# Nanobody recognition of a Bacillota HTH hxlR-type domain-containing protein

The target is an HTH hxlR-type domain-containing protein from Bacillota.

Target sequence: MYLNEFDATMKLIQGKWKIMILYELYESKTVRFNELQKYIEKISHKTLTNQLRELEQDQLIQRKIFKEVPPHVEYSLTESGQSMIPVLDVICNWGLEHISHDKIQRLLCNEE

Starting nanobody, numbered sequentially along the chain: QVQLVESGGGMVQPGGSLRLSCAASGFTVRYHRMHWVRRAPGKGPEWVSTIRPLRGRKSYADSVEGRFTISRDNAKNTLYLQMNSLKPEDTALYYCAKEILGLYSSEIDYWGQGTQVTVSS

Predicted structure:
């Protein structure tokens, strides 16, 4: 049971990595583990494994196993995960507009 | 009532430049994969460029890479294609296209009417 809708939402995405993972999955549709690790610089294999597990348990991402030889795994957003991205993007753009960029180590919603 | 309206085409000499615009309504360009596609006389559609949602990572066909730049202005909900160093081979009707929002589909949802680009001496 959560205190309110804000508490519930923030607990799904809190931490250093989950928002970045969700953004990357929205942009790329599906990715393999090693591709995702490359896209998210400086995340360890163990940390990424744990983050993906938590996101899957929270039903924001899904994992698909392709039974080929050798087998491989791809990750993608669920419908719930996809629907959250515009909300996170509004928060990100507010930060981009109101917080000095020299105080931000990495801009996530700035255009490349 | 999604609409895509292309503009900015015209006649230009080889080596010249043009900027195409695609005004979008009925959806938010930032949240969709958007494409430029062209159709030369007597030929089928040829993919030119893609901009991904959010951060706007860009892809180009080999034939235009280094010469064309896709971009968007999210405040105007408008997609652009800057075309430099134009060649006669770039002569075509240029369309912007919205991809369907889906996990495993790259199907095009909507097309504009197109804008003609003609490169000749």
């Amino acid at each position: 049971m959560y205190l309110n809708e804000f508490d519930a939402t923030m607990k799904l995405i809190q931490g250093k990595w989950k928002i970045m993972i969700l953004y990357e999955l929205y942009e790329s549709k599906t990715v393999r583990f090693n591709e995702l690790q490359k896209y998210i610089e400086k995340i360890s294999h163990k940390t990424l494994t744990n983050q993906l597990r938590e996101l899957e348990q929270d039903q924001l991402i899904q994992r698909k196993i392709f039974k080929e030889v050798p087998p491989h795994v791809e990750y993608s957003l669920t419908e719930s995960g996809q629907s959250m991205i515009p909300v996170l993007d509004v928060i990100c753009n507010w930060g981009l507009e109101h917080i000095s960029h020299d105080k931000i180590q990495r801009l996530l919603c700035n255009e490349e | 009532q999604v609409q895509l309206v292309e503009s900015g085409g015209g006649m230009v000499q080889p080596g010249g430049s043009l900027r195409l615009s695609c005004a979008a309504s009925g959806f938010t360009v930032r949240y969709h994969r958007m494409h430029w596609v062209r159709r030369a006389p007597g030929k089928g559609p040829e993919w030119v460029s893609t901009i991904r949602p959010l951060r706007g990572r860009k892809s180009y066909a080999d034939s235009v890479e280094g010469r064309f730049t896709i971009s968007r202005d999210n405040a105007k909900n408008t997609l652009y294609l800057q075309m430099n160093s134009l060649k006669p081979e770039d002569t075509a009707l240029y369309y912007c296209a919205k991809e369907i929002l889906g996990l495993y589909s790259s199907e095009i949802d909507y097309w504009g009417q197109g804008t003609q680009v003609t490169v000749s001496s």

All structures and outcomes described here come from computational prediction, and none has been measured.

## 1. R30->Y and L54->Y

With R30->Y and L54->Y, the variant's predicted binding falls far short of the starting design's. In the starting binder, R30 in CDR1 forms a salt bridge with target D89 and a hydrogen bond to the backbone of target C109. L54 in CDR2 lies against target Y23, Y26, E27 and I85. The variant cannot be placed reliably; lost charge at 30 or added bulk at 54 could be responsible. Neither substitution is kept.

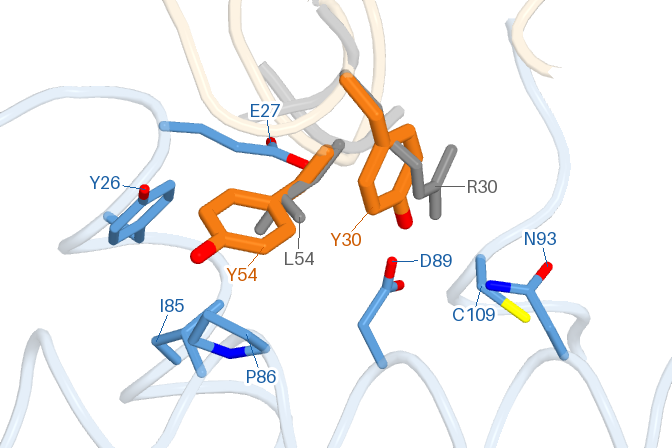
L54->Y and R30->Y overlaid on the earlier pose, with old side chains gray, new ones orange and target residues, including Y26, I85 and D89, blue. Each close-up shows one of several predicted models, with close polar atoms joined by dashes; a bond that most other predictions lack is treated as absent in the text.

## 2. L54->I and L103->S

Following L54->I and L103->S, the complex shows greatly improved predicted binding. Binder I54 still meets target Y23, Y26 and E27, exchanging I85 for C109. In CDR3, L103 only grazed the target, so serine may spare the loop a poorly buried hydrophobic group. Binder S106 replaces S105 in hydrogen bonding to target K29, and binder R55 loses its salt bridge to target E24 while gaining contact with C109. Neither substitution can be credited alone, and both carry forward.

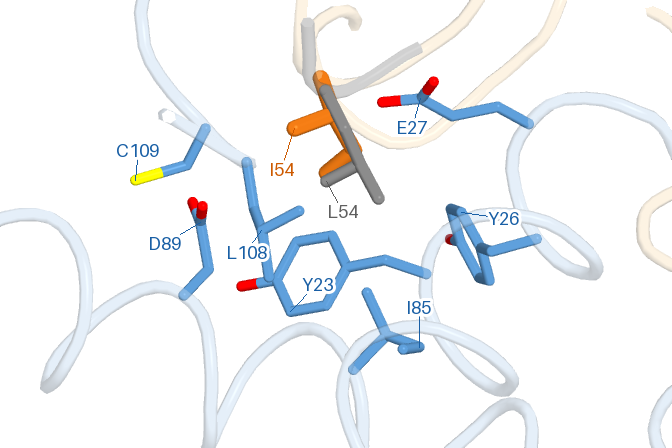
L54->I among target Y23, Y26, E27, I85 and C109.

## 3. E99->V and S106->T

In terms of predicted binding, E99->V and S106->T make the binder far inferior to the best design so far. Both CDR3 residues engaged target K29, E99 by a salt bridge and S106 by a hydrogen bond. No dependable pose emerges. Since threonine keeps a hydroxyl, the missing carboxylate is the likelier cause. The pair is dropped.

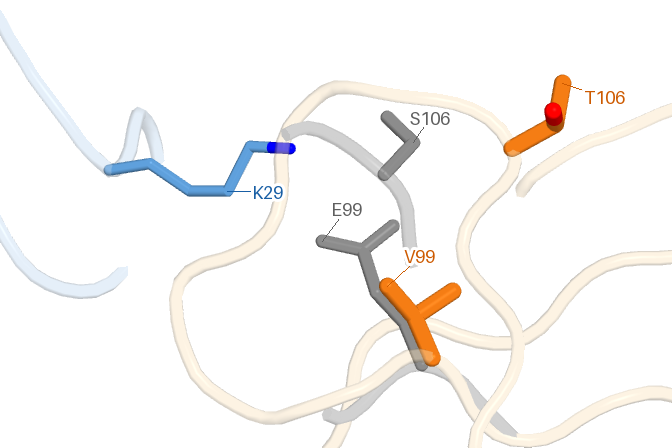
E99->V and S106->T near target K29, overlaid on the earlier pose.

## 4. Y31->F, I54->D, R57->H and L101->N

The variant with Y31->F, I54->D, R57->H and L101->N greatly underperforms the best design so far in modelled binding and is set aside. Its placement is uncertain, but the old contacts suggest several costs. Binder Y31 hydrogen bonded to target D89, R57 paired with target E24 and E27, and L101 rested on target Y26 and Q82. Aspartate at 54 would also put negative charge beside target E27.

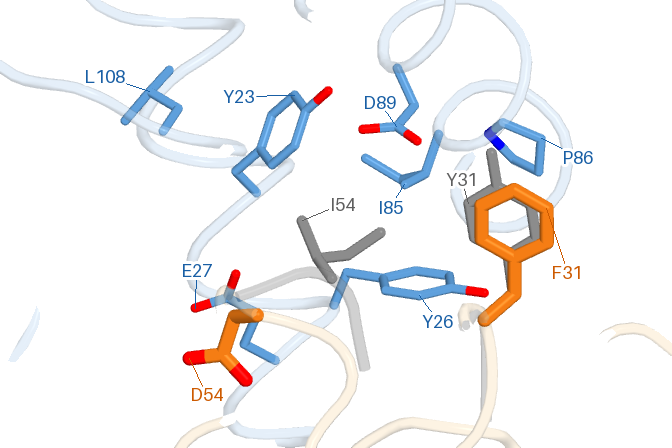
I54->D and Y31->F near target Y23, Y26, E27 and D89, overlaid on the earlier pose.

## 5. Y31->H, R57->K, S105->Q and S106->Q

Following Y31->H, R57->K, S105->Q and S106->Q, predicted binding is essentially unchanged. Binder H31 preserves the hydrogen bonds to target Y26 and D89 and the packing against P86. K57 gives up the salt bridges to target E24 and E27, and both glutamines merely brush target K29. New hydrogen bonds, from binder R52 to target S28 and from the binder's R55 backbone to target E27, may compensate. The variant is not adopted.

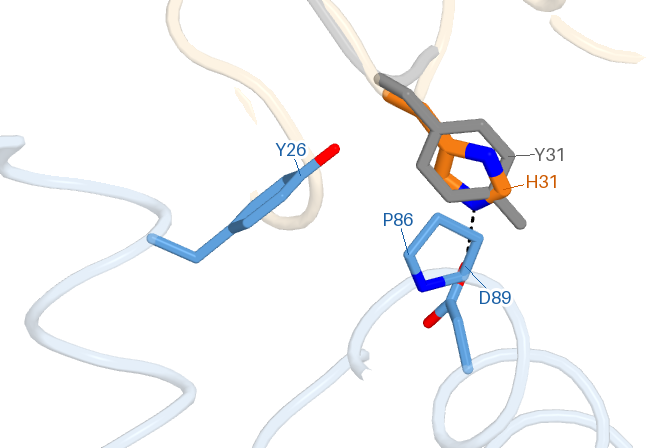
Y31->H beside target Y26, P86 and D89.

## 6. R33->L, P53->R, R55->Q and R57->K

R33->L, P53->R, R55->Q and R57->K are expected to make a much poorer binder than the best design so far, which stands. Binder R33 hydrogen bonded to the backbone of target E27, P53 sat against target Y26, and R55 formed salt bridges with target E27 and E112. The new contacts cannot be trusted. K57 was tolerated in variant 5, so suspicion falls on the other three substitutions.

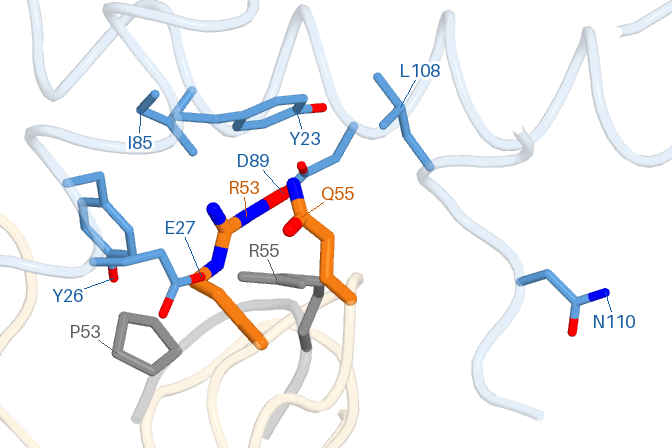
R55->Q and P53->R with target Y23, Y26, E27 and L108.

## 7. R52->H, P53->L, I54->N and S106->E

With R52->H, P53->L, I54->N and S106->E, computed binding lags far behind the best design so far, and the variant is discarded. Binder R52 had little contact to lose, whereas P53 and I54 both lay against target Y26, and S106 bonded to target K29. Disrupted nonpolar packing in CDR2 is a plausible cause, though there is no reliable pose to confirm it.

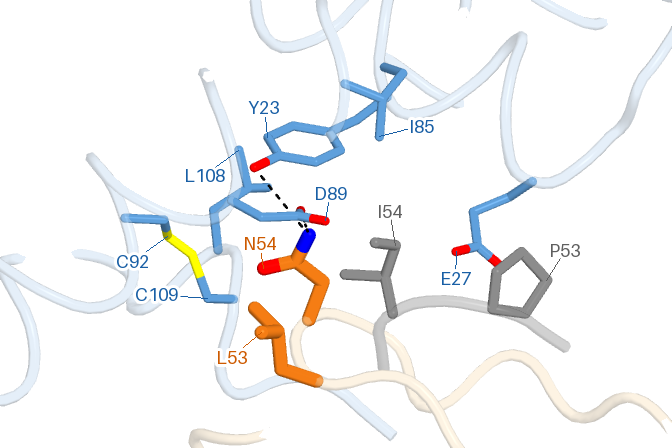
I54->N and P53->L with target Y23, E27, I85 and C109.

## 8. R52->K, I54->L, G102->S and S103->P

Following R52->K, I54->L, G102->S and S103->P, the complex shows improved predicted binding, and all four carry forward. Binder L54 returns to target I85, while K52 stays peripheral. In CDR3, the S102 backbone bonds to target K29, P103 rests on target S76, and Y104 gains a hydrogen bond to target Q62, although S106 releases target K29. Binder R55 regains its salt bridge to target E24. Proline may steady the loop, but its share is not isolated.

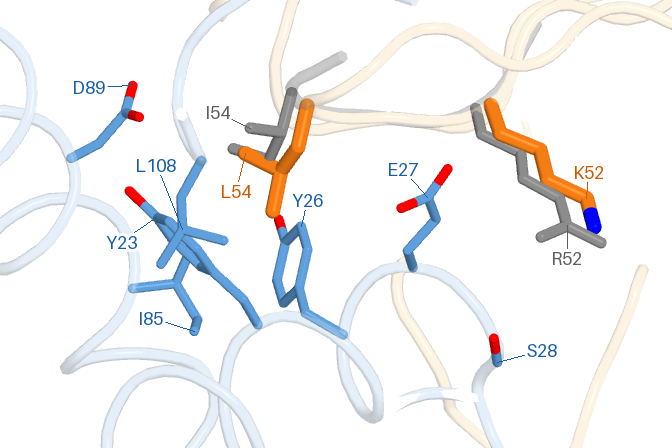
I54->L and R52->K with target Y23, Y26, E27, S28 and I85.

## 9. H32->N and S102->D

In terms of predicted binding, H32->N and S102->D make the binder superior to the best design so far, and both are retained. Binder position 32 has no persistent target contact before or after. D102 loses the backbone hydrogen bond to target K29, while binder S106 regains its bond to that lysine and Y104 loses its bond to target Q62. An acid near K29 might help electrostatically, but the contacts do not explain the gain.

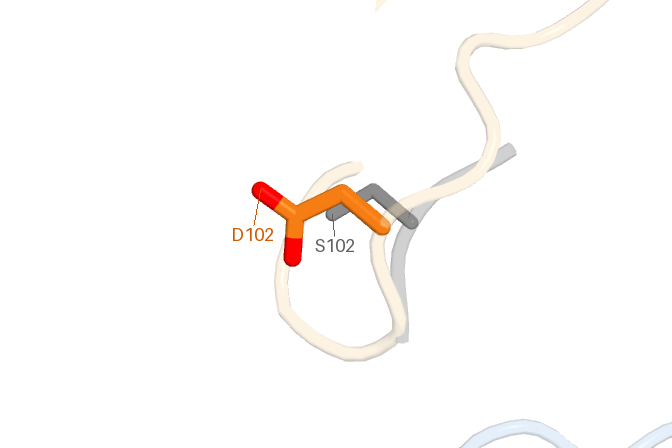
S102->D, with no target residue close enough to be drawn.

## 10. R30->Y, E99->Q, P103->N and Y104->E

The variant with R30->Y, E99->Q, P103->N and Y104->E greatly underperforms the best design so far in predicted binding and is rejected. It finds no well-defined pose. The substitutions remove the charges that paired binder R30 with target D89 and E111, and E99 with target K29. They also replace the rings of P103 and Y104, which together covered target K29, T30, K64 and S76. Any of these losses could contribute.

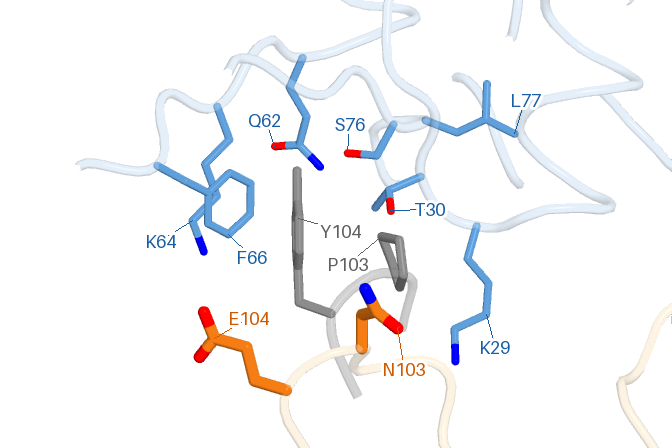
P103->N and Y104->E near target K29, T30, K64 and S76, overlaid on the earlier pose.

## 11. R55->K and Y104->L

Following R55->K and Y104->L, modelled binding is about the same, and neither is kept. Binder K55 loses the salt bridges to target E24 and E27 but holds E112, adding hydrogen bonds to target N110 and the L107 backbone. Binder R57 also lets go of target E24, and L104 packs only against target K64. Lysine apparently suits the target's acidic tail, and the tyrosine seems dispensable here.

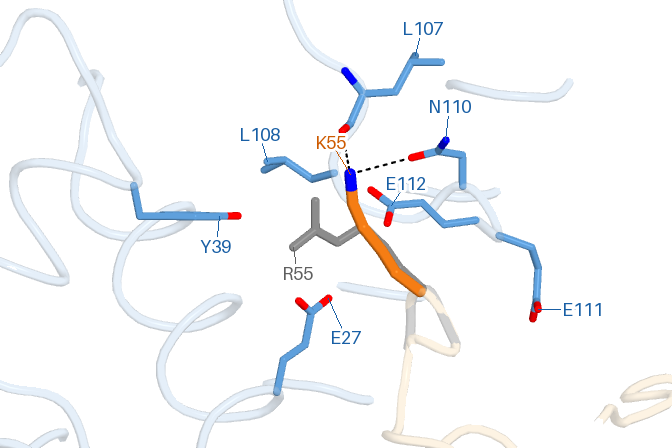
R55->K with target E27, L107, L108, N110 and E112.

## 12. K52->G and S106->N

K52->G and S106->N leave the binder on par with the best design so far in expected binding. Binder K52 only skimmed target E27 and S28, so its side chain probably contributes little. N106 hydrogen bonds to target K29 as serine did. The substitutions are not carried forward.

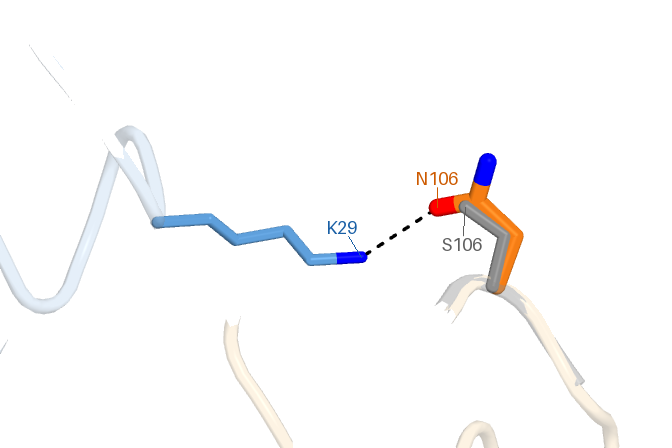
S106->N beside target K29.

## 13. R30->N and R55->G

With R30->N and R55->G, predicted binding falls far below the best design so far, which is retained. Binder N30 offers target D89 a hydrogen bond in place of the salt bridges to D89 and E111. G55 makes only backbone hydrogen bonds, to target E27 and L108. Binder framework residues R72 and N74 also lose target E111. Neutral contacts appear to be poor replacements for charge pairing on this acidic surface.

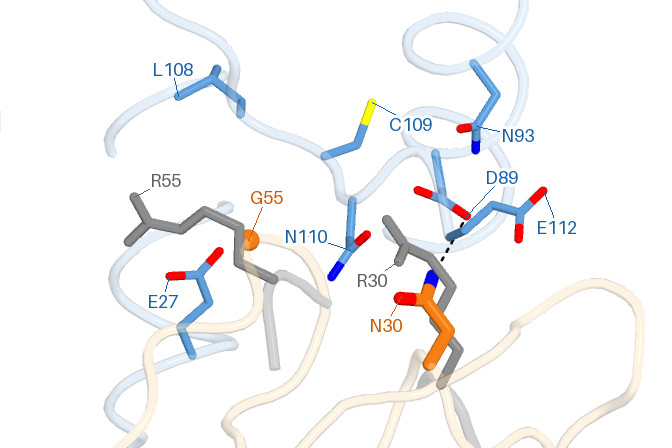
R55->G and R30->N with target E27, D89, L108 and E112.

## 14. R30->K, R33->L, R55->M and P103->K

Following R30->K, R33->L, R55->M and P103->K, the complex shows severely impaired predicted binding, and the variant is dropped. Its geometry is unresolved. Methionine cannot reproduce binder R55's salt bridges, leucine lacks R33's hydrogen-bonding side chain, and K103 would bring positive charge toward target K29. Whether lysine alone could serve at 30 remains open.

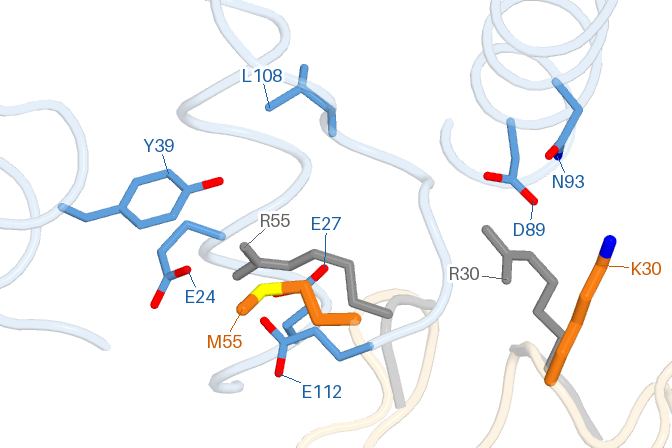
R55->M and R30->K near target E24, E27, D89 and E112, overlaid on the earlier pose.

## 15. R55->H, E99->D, L101->Y and P103->Y

In computed binding, R55->H, E99->D, L101->Y and P103->Y make the binder far inferior to the best design so far, and none is kept. Without a credible pose, the reasons are conjectural. A mostly neutral histidine would pair poorly with target E24, E27 and E112, and the shorter aspartate may not reach target K29. The tyrosines could crowd CDR3, where L101 made only glancing contact and P103 fitted against target K29 and S76.

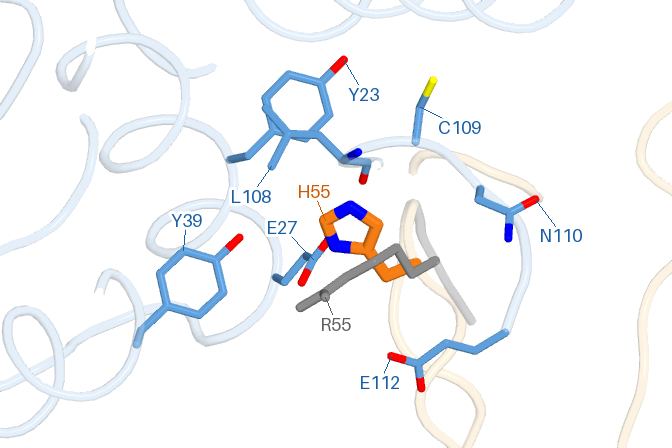
R55->H near target E27, L108 and E112, overlaid on the earlier pose.

## 16. Y31->K and R33->Q

The Y31->K and R33->Q variant underperforms the best design so far in predicted binding by a wide margin and is set aside. Binder K31 retains the backbone hydrogen bond to target Y26 but loses P86 and D89. Q33 no longer bonds to the target's E27 backbone or leans on K29, and binder R55 loosens its hold on target E112. Extra positive charge near D89 seemingly cannot offset the lost fit.

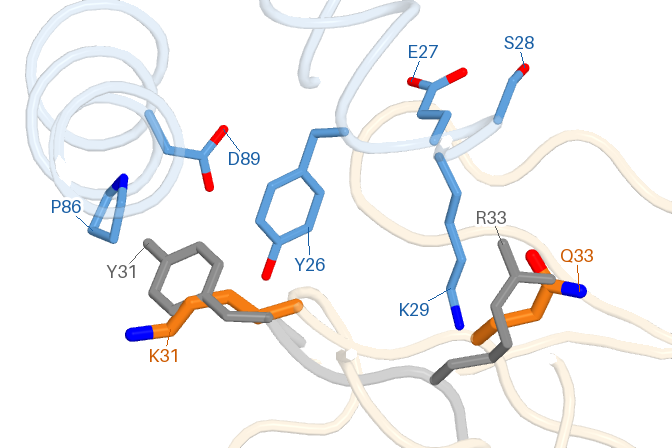
Y31->K and R33->Q with target Y26, E27, K29, P86 and D89.

## 17. R33->W and P103->A

Following R33->W and P103->A, the complex shows impaired predicted binding, and neither substitution is adopted. Both new residues still lie against target K29. However, W33 lacks the hydrogen bond to the target's E27 backbone, and A103 no longer packs against target S76. Either loss may outweigh any relief from removing binder R33's positive charge beside K29.

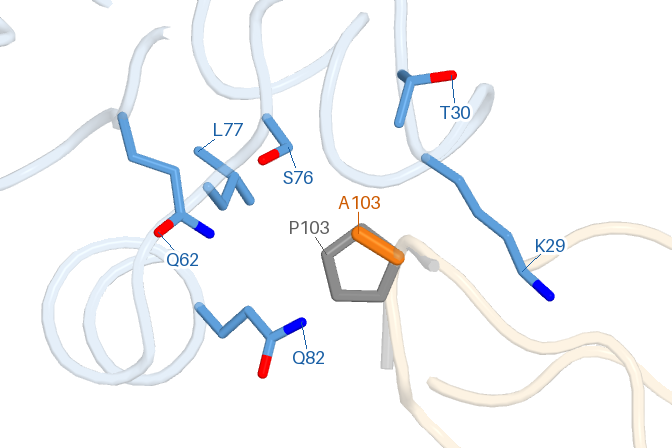
P103->A with target K29, T30, Q62 and S76.

## What this target wants from a binder

The best design overall is variant 9: QVQLVESGGGMVQPGGSLRLSCAASGFTVRYNRMHWVRRAPGKGPEWVSTIKPLRGRKSYADSVEGRFTISRDNAKNTLYLQMNSLKPEDTALYYCAKEILDPYSSEIDYWGQGTQVTVSS

It differs from the start by H32->N, R52->K, G102->D and L103->P, and its predicted binding is far better.

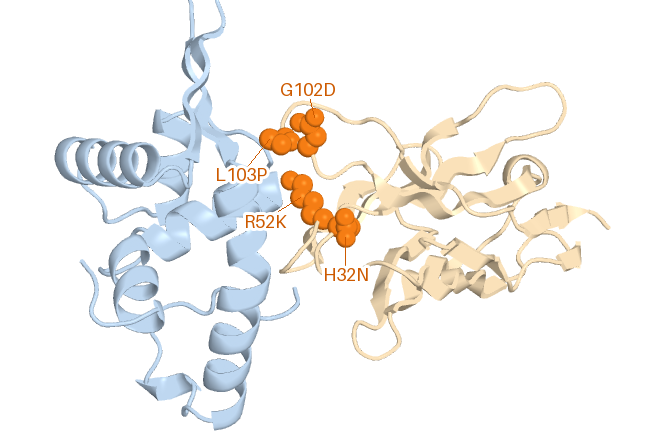
The whole final complex, with the target pale blue, the binder pale orange and side chains that differ from the start as orange spheres.

Because substitutions always came in groups, preferences at single positions are inferences. The predictions favor positive charge facing the target's acidic helices and tail: arginine at binder position 30 for D89 and E111, and arginine or lysine at 55 for E112. They also favor proline at 53 against target Y26, leucine or isoleucine at 54 against Y23 and Y26, a hydrogen-bonding ring at 31 for P86 and D89, and arginine at 33 for the E27 backbone.

Around target K29, the predictions favor glutamate at binder position 99, a compact proline at 103 and a small polar residue at 106. Positions 52, 57 and 104 accept some variation. The changes to avoid are neutralizing 30, 55 or 99, placing polar or bulky aromatic residues at 54, and giving up the ring at 31 or the arginine at 33.